# Fitting a nanobody to a HicA family toxin

How does a binder grip a surface where charged groups lie beside oily ones? Covering a nonpolar side chain is usually favorable, but covering a charged one strips away water that a polar partner must replace. The target here, a type II toxin-antitoxin system HicA family toxin from the Terrabacteria group, poses this problem with helices rich in acidic and basic residues next to a tryptophan-bearing tail.

Target sequence: MKRRDLIRQLRDAANDAGLEFASLRNAGGHEVFSLDGLRIPIPNHREIAEGTARSIMRQAAAKLGEEWWR

Starting nanobody (VHH): EVQLVESGGGVVQPGRSLRLSCAASGFTVKFHPMSWVRQAPGKGLEWIGDIDLFGETSYNPSLKSLVTISRDDSTNTLYLQMNSLRAEDTAIYYCAKRHFGYRGIFDLWGKGTLVTVSS

The predicted pose of the binder on its target:
Amino acid sequence: MKRRDLIRQLRDAANDAGLEFASLRNAGGHEVFSLDGLRIPIPNHREIAEGTARSIMRQAAAKLGEEWWR
Amino acid sequence: EVQLVESGGGVVQPGRSLRLSCAASGFTVKFHPMSWVRQAPGKGLEWIGDIDLFGETSYNPSLKSLVTISRDDSTNTLYLQMNSLRAEDTAIYYCAKRHFGYRGIFDLWGKGTLVTVSS
């Protein structure tokens, strides 16, 4: 999965839920986003392995809902 | 302008197959959960199936053997393949953009395409 697509999916879902989604910092191999205060680190690779993308989406479920990608 | 446009409906004989298309504009289909639903004359809405952000599909159990949902990301188009059509499959068919995290809630609908199964 492209990193830009994963970020777009998270931003679109956050906006739809009325939640803040913003970059906090970008250092080392990751950019850390805030999703309504929940910290979500996303690797800086252009391509994100599908298993990693699924893990990131599961982390976001605390704010976006169980299985929100479905 | 954000819209969904269904096409491919028409009159077909029983036992035939039909593929419906749903062209999206103003948003990208692969970034939203999408659904197909239908409404037969004088009846309520019937859910056909979904496709999620990973391209995984799920179906109404009563229809699972007869339908297939697919997505073409290069053309921003959702498809519904229907096989072995029967008279009870006569309906207006809609594609819909689903609300994130809220199954069964849709925030954008197409105008629908009429499928009439008649001999």

None of these binders has been made or assayed, so all structures and binding effects are predictions. Numbering runs sequentially along each chain and follows no antibody scheme. Each step makes one change to the parent, meaning the best design so far.

## CDR3 and CDR1 along the first helix and the tail

Q: Step 1 changes F to Y at position 100, in the binder's CDR3. What does the added hydroxyl do?

A: It is predicted to be harmless, ranking about the same, and the parent stays. Either ring rests against target D12, A13, D16 and W68, so the site appears to accommodate the hydroxyl without rewarding it.

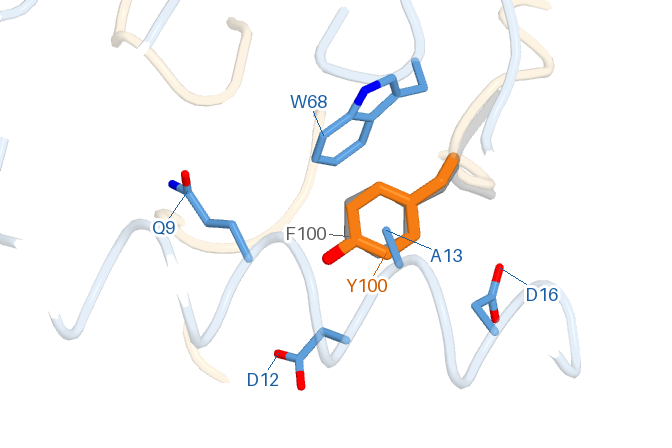
F to Y at position 100, with the old side chain gray, the new one orange, and target Q9, D12, A13, D16 and W68 blue. These views use one predicted model apiece and draw its polar contacts as dashes; the description keeps to bonds found in a majority of the models.

Q: Step 2 changes F to N at position 31, in CDR1. How does a small amide compare with a ring?

A: The predicted gain is large, and N31 is carried forward. The phenylalanine lies against target D5, R8 and Q9. Asparagine keeps R8 and Q9 and adds a hydrogen bond to Q9, while binder H32 now touches and hydrogen bonds to target D12. This polar helix face probably suits a side chain that can share hydrogen bonds.

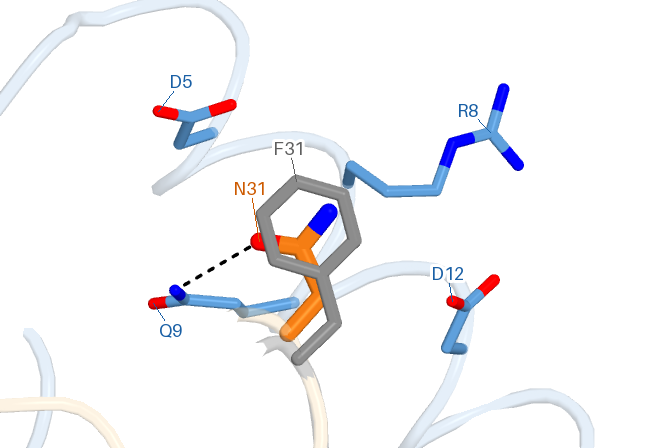
F to N at position 31, beside target D5, R8, Q9 and D12.

Q: Step 3 changes F to L at position 100. Can an aliphatic side chain stand in for an aromatic one?

A: It ranks far worse. Phenylalanine covers target D12, A13, D16 and W68, whereas the leucine variant cannot be placed reliably on the target. Since tyrosine is tolerated, a broad, flat ring seems to matter more than oiliness alone.

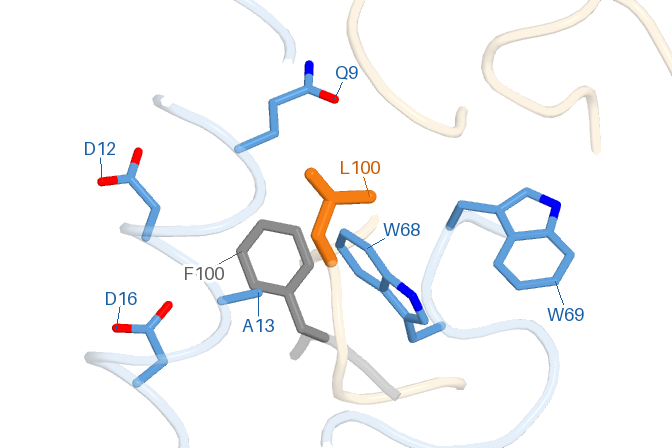
F to L at position 100, with target D12, A13, D16, W68 and W69.

Q: Step 4 changes R to H at position 103, also in CDR3. What follows from a shorter, mostly neutral side chain?

A: A large predicted loss follows. The parent's arginine forms a salt bridge with target E67, and with histidine the modelled binding arrangement becomes uncertain. Histidine plausibly lacks the reach and charge for that pairing.

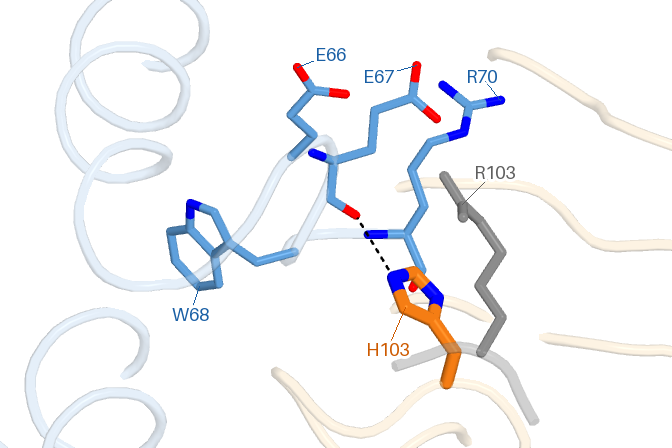
R to H at position 103, near target E66, E67, W68 and R70.

## Around the target's tryptophans and terminal arginine

Q: Step 5 changes D to S at position 52, in CDR2. What is the effect of removing the charge?

A: Predicted affinity is lower. Serine still touches target R70 but cannot make aspartate's salt bridge to it. A close approach of like charges, binder E56 and target E50, also disappears, apparently without making up the difference.

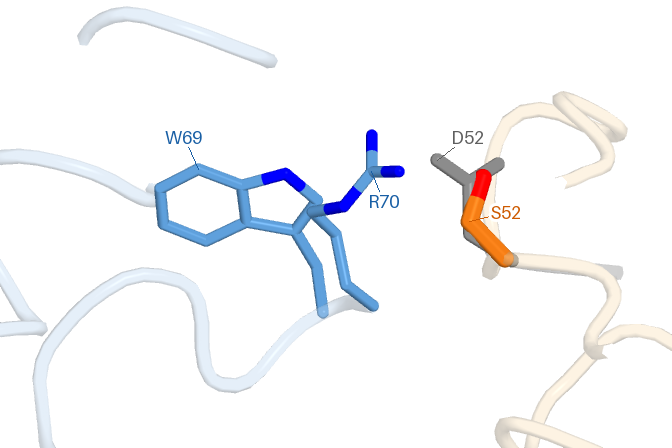
D to S at position 52, beside target W69 and R70.

Q: Step 6 changes F to P at position 100. How does a compact, rigid residue fare in CDR3?

A: Proline ranks worse. It keeps phenylalanine's contacts with target A13 and D16 but loses D12 and W68. Binder K97 gains a salt bridge with target D16, which seems insufficient to replace the surface that the aromatic ring covers.

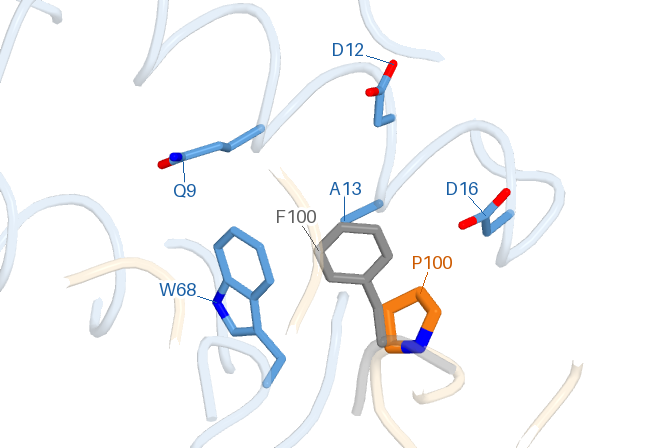
F to P at position 100, with target Q9, D12, A13, D16 and W68.

Q: Step 7 changes F to D at position 54, in CDR2. What happens when a carboxylate replaces the ring?

A: The change is predicted to be very harmful. Phenylalanine nestles among target M1, E50, A53, R54, M57 and W69, and the variant yields no dependable model of the complex. Aspartate would probably fill this site poorly and pay to shed its water, even with target R54 nearby.

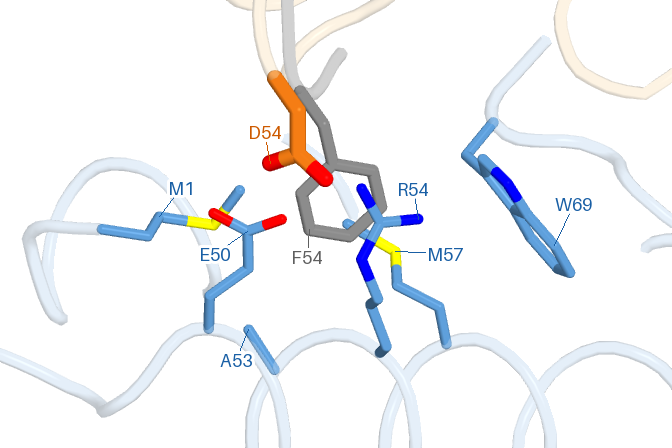
F to D at position 54, with the variant laid onto the parent's pose among target M1, E50, A53, R54, M57 and W69.

Q: Step 8 changes L to Y at position 53, next door in CDR2. How is a larger side chain received?

A: The result is a predicted loss. Leucine contacts target Q9, M57, W68 and W69, and its backbone hydrogen bonds to that of W69. Tyrosine instead meets target M1 and D5, hydrogen bonding to D5. Binder F100 gains contact with target Q9 and W69, but binder K30 loses its salt bridge to D5 and binder N31 its hold on Q9. The bulkier residue seems to rearrange the surrounding interface.

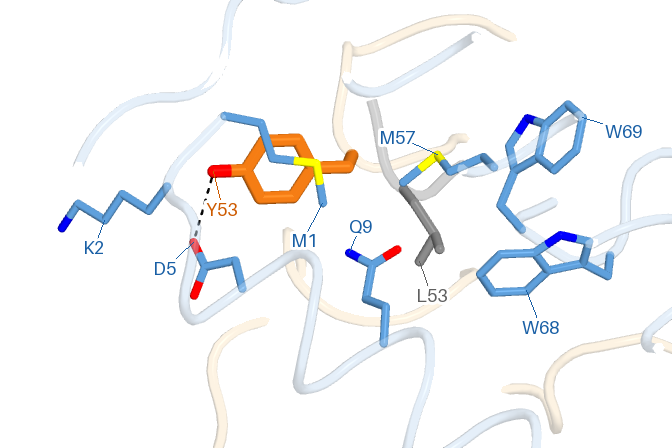
L to Y at position 53, with target M1, D5, Q9, M57, W68 and W69.

Q: Step 9 changes D to E at position 52. Does length matter when the charge is the same?

A: The longer acid ranks worse. Like serine, glutamate touches target R70 without the salt bridge, and binder E56 is no longer close to target E50. The pairing with R70 apparently depends on where the carboxylate is held.

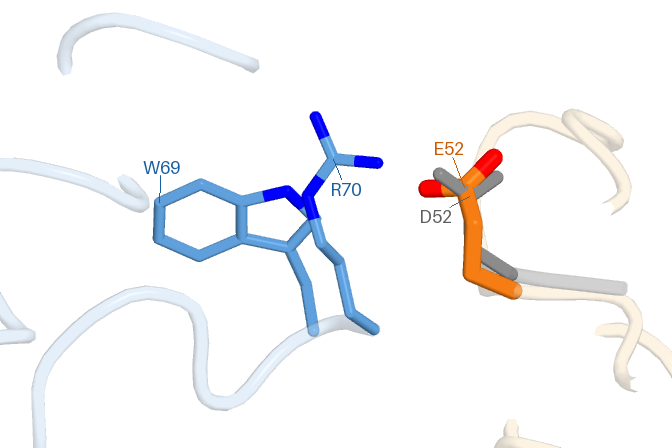
D to E at position 52, next to target W69 and R70.

Q: Step 10 changes P to W at position 33, in CDR1. What does a large aromatic group bring here?

A: Predicted affinity is far lower. Proline sits against target R70, while the tryptophan variant has no trustworthy placement. Crowding or an altered loop shape could be responsible, and this step cannot separate the two.

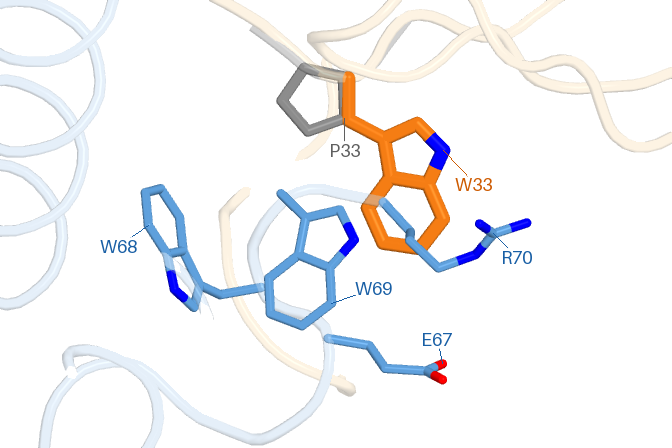
P to W at position 33, with the variant overlaid on the parent's pose near target E67, W68, W69 and R70.

Q: Step 11 changes F to Y at position 54. How does this CDR2 site respond to a hydroxyl?

A: The predicted loss is large. The parent's fit between target M1, W69 and the helix bearing M57 gives way to an unreliable complex. Together with the aspartate result, this suggests a snug site with little tolerance for polar oxygen, although the same change is harmless at binder position 100.

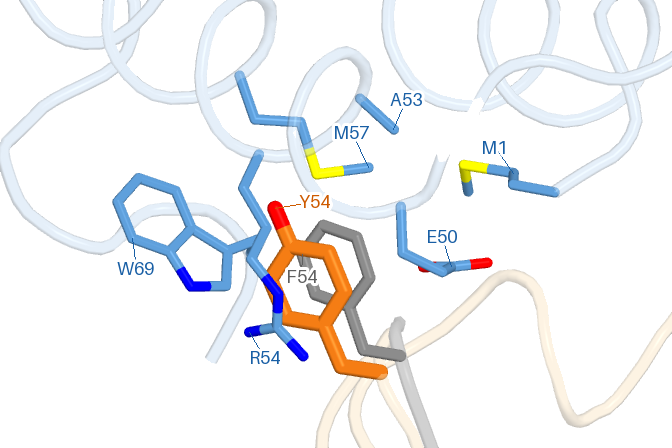
F to Y at position 54, among target M1, E50, A53, R54, M57 and W69.

## The rim of the interface

Q: Step 12 changes T to A at position 28, in CDR1. What comes of trimming this side chain?

A: It is predicted to be helpful, and A28 joins N31 in the parent. Neither threonine nor alanine makes lasting contact with the target, though binder K30 now also leans on target D5. An indirect effect on the loop is possible, but the contacts do not establish a cause.

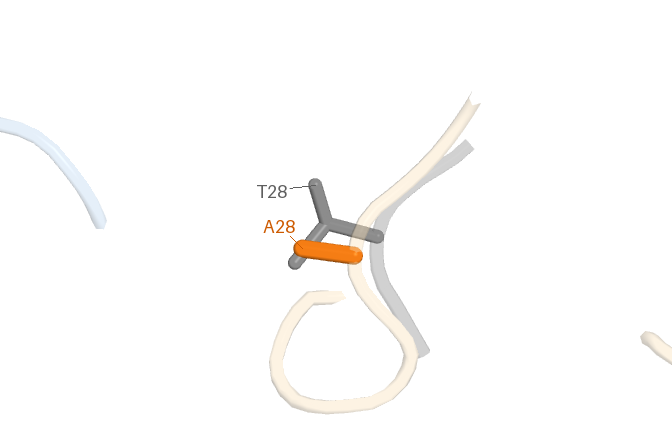
T to A at position 28, with no target residue close enough to be drawn.

Q: Step 13 changes S to D at position 58. How does another acid in CDR2 fare?

A: It ranks worse. Both residues only graze target R70, so the new charge gains no salt bridge. Elsewhere, binder N31 loses contact with target R8, and binder F100 loses a backbone hydrogen bond to target D16. How the change reaches those positions is unclear.

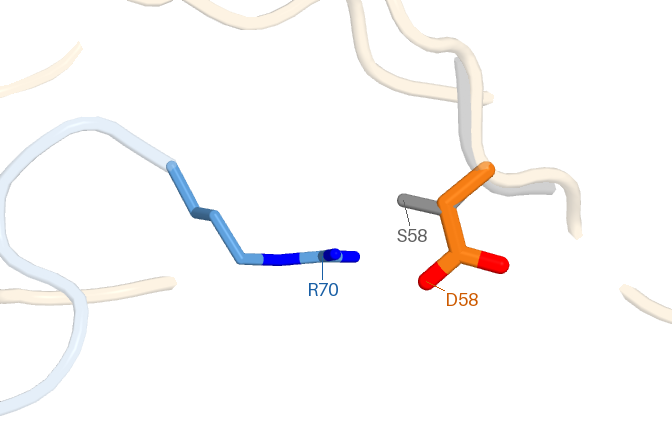
S to D at position 58, near target R70.

## Polar contacts on the first helix and the tail

Q: Step 14 changes H to R at position 32, in CDR1. What does a long, positive side chain do?

A: Predicted affinity is higher, so R32 is carried forward with A28 and N31. Histidine touches and hydrogen bonds to target D12, whereas arginine forms a salt bridge with D16, one helical turn along. Its reach and charge likely suit this acidic stretch.

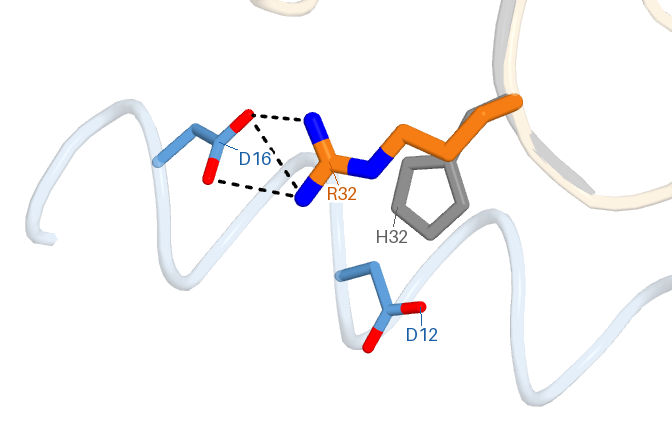
H to R at position 32, with target D12 and D16.

Q: Step 15 changes N to G at position 31. What happens without a side chain?

A: The design ranks far worse. In this parent, asparagine lies against target D5, R8 and Q9 and hydrogen bonds to Q9. Glycine scarcely reaches Q9, and binder K30 stops leaning on target D5. Given the earlier phenylalanine, asparagine's advantage seems to come from its own interactions as well as any relief of bulk.

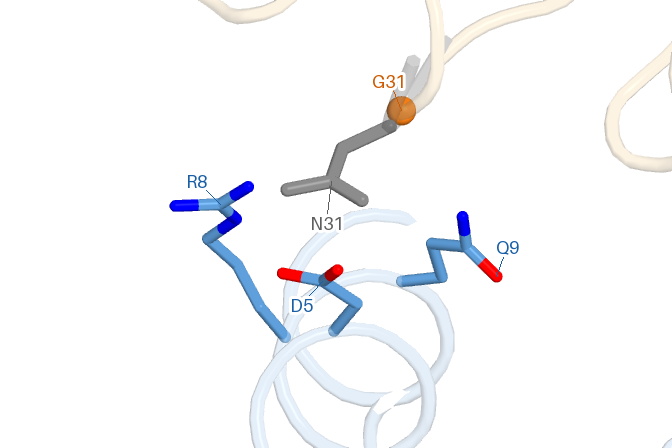
N to G at position 31, beside target D5, R8 and Q9.

Q: Step 16 changes D to I at position 52. How does a branched, nonpolar residue compare with the acid?

A: Isoleucine is predicted to be very harmful. Contact with target R70 remains, but the salt bridge goes. Binder L53 loses target W68 and its backbone bond with W69, and binder K30 loses its backbone bond to target Q9. In exchange, binder F100 meets target W69 and binder G101 pairs its backbone with that of W68. This wider disturbance may explain why the cost exceeds that of serine or glutamate.

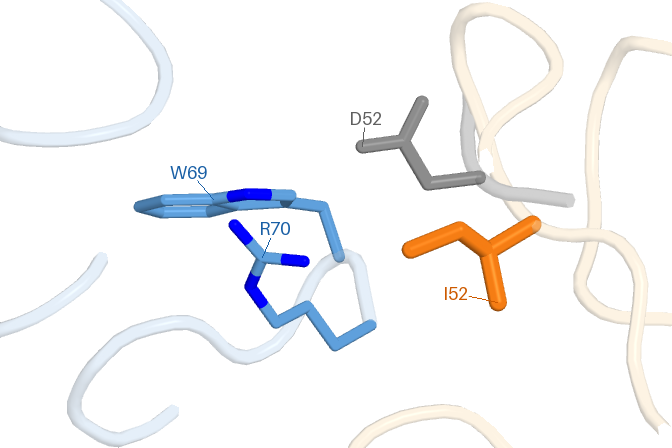
D to I at position 52, with target W69 and R70.

Q: Step 17 changes R to Q at position 32. What does a neutral amide offer this part of CDR1?

A: It brings a large predicted loss. The salt bridge with target D16 is replaced by a hydrogen bond to D12. Binder F100 also loses its backbone bond to D16, while binder D52 gains contact with target W69. As with histidine, bonding to D12 appears to be worth less than a charge pair with D16.

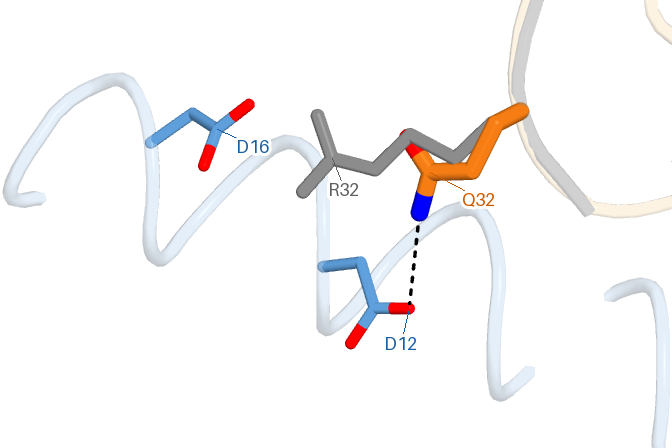
R to Q at position 32, near target D12 and D16.

## The whole interface

The best design overall carries T to A at position 28, F to N at position 31 and H to R at position 32. It ranks far better than the start, and its interface is predicted with confidence.

Final sequence: EVQLVESGGGVVQPGRSLRLSCAASGFAVKNRPMSWVRQAPGKGLEWIGDIDLFGETSYNPSLKSLVTISRDDSTNTLYLQMNSLRAEDTAIYYCAKRHFGYRGIFDLWGKGTLVTVSS

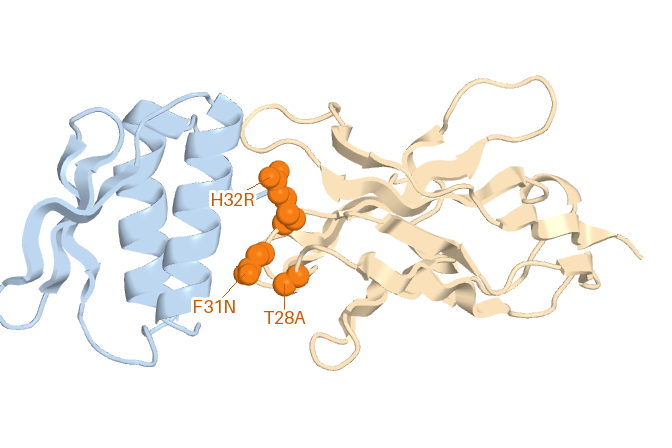
The whole final complex, with the target pale blue, the binder pale orange and the side chains that differ from the start as orange spheres.

Along the target's first helix, the predictions favor polar partners from CDR1: a small amide at position 31 for target Q9 and a long cation at 32 for target D16. Binder K30 pairs with target D5, though it is never varied. Alanine is preferred to threonine at 28, perhaps indirectly.

Around the target's tryptophans, they favor well-fitted nonpolar side chains: leucine at binder position 53, with its backbone bonded to target W69, phenylalanine at 54, and either phenylalanine or tyrosine at 100. Target R70 is best served by aspartate at 52 and proline at 33. Serine is preferred to aspartate at 58 and hydrogen bonds to R70 in the final model. Arginine is preferred to histidine at 103, although the final model puts it near the like-charged target R70 without the E67 salt bridge, so its role is uncertain.

The predictions argue against extra bulk at binder positions 33 and 53, polar oxygen at 54, and giving up the aromatic ring at 100, the amide at 31 or the charge at 32. At position 52 they favor keeping both the charge and the short reach of aspartate.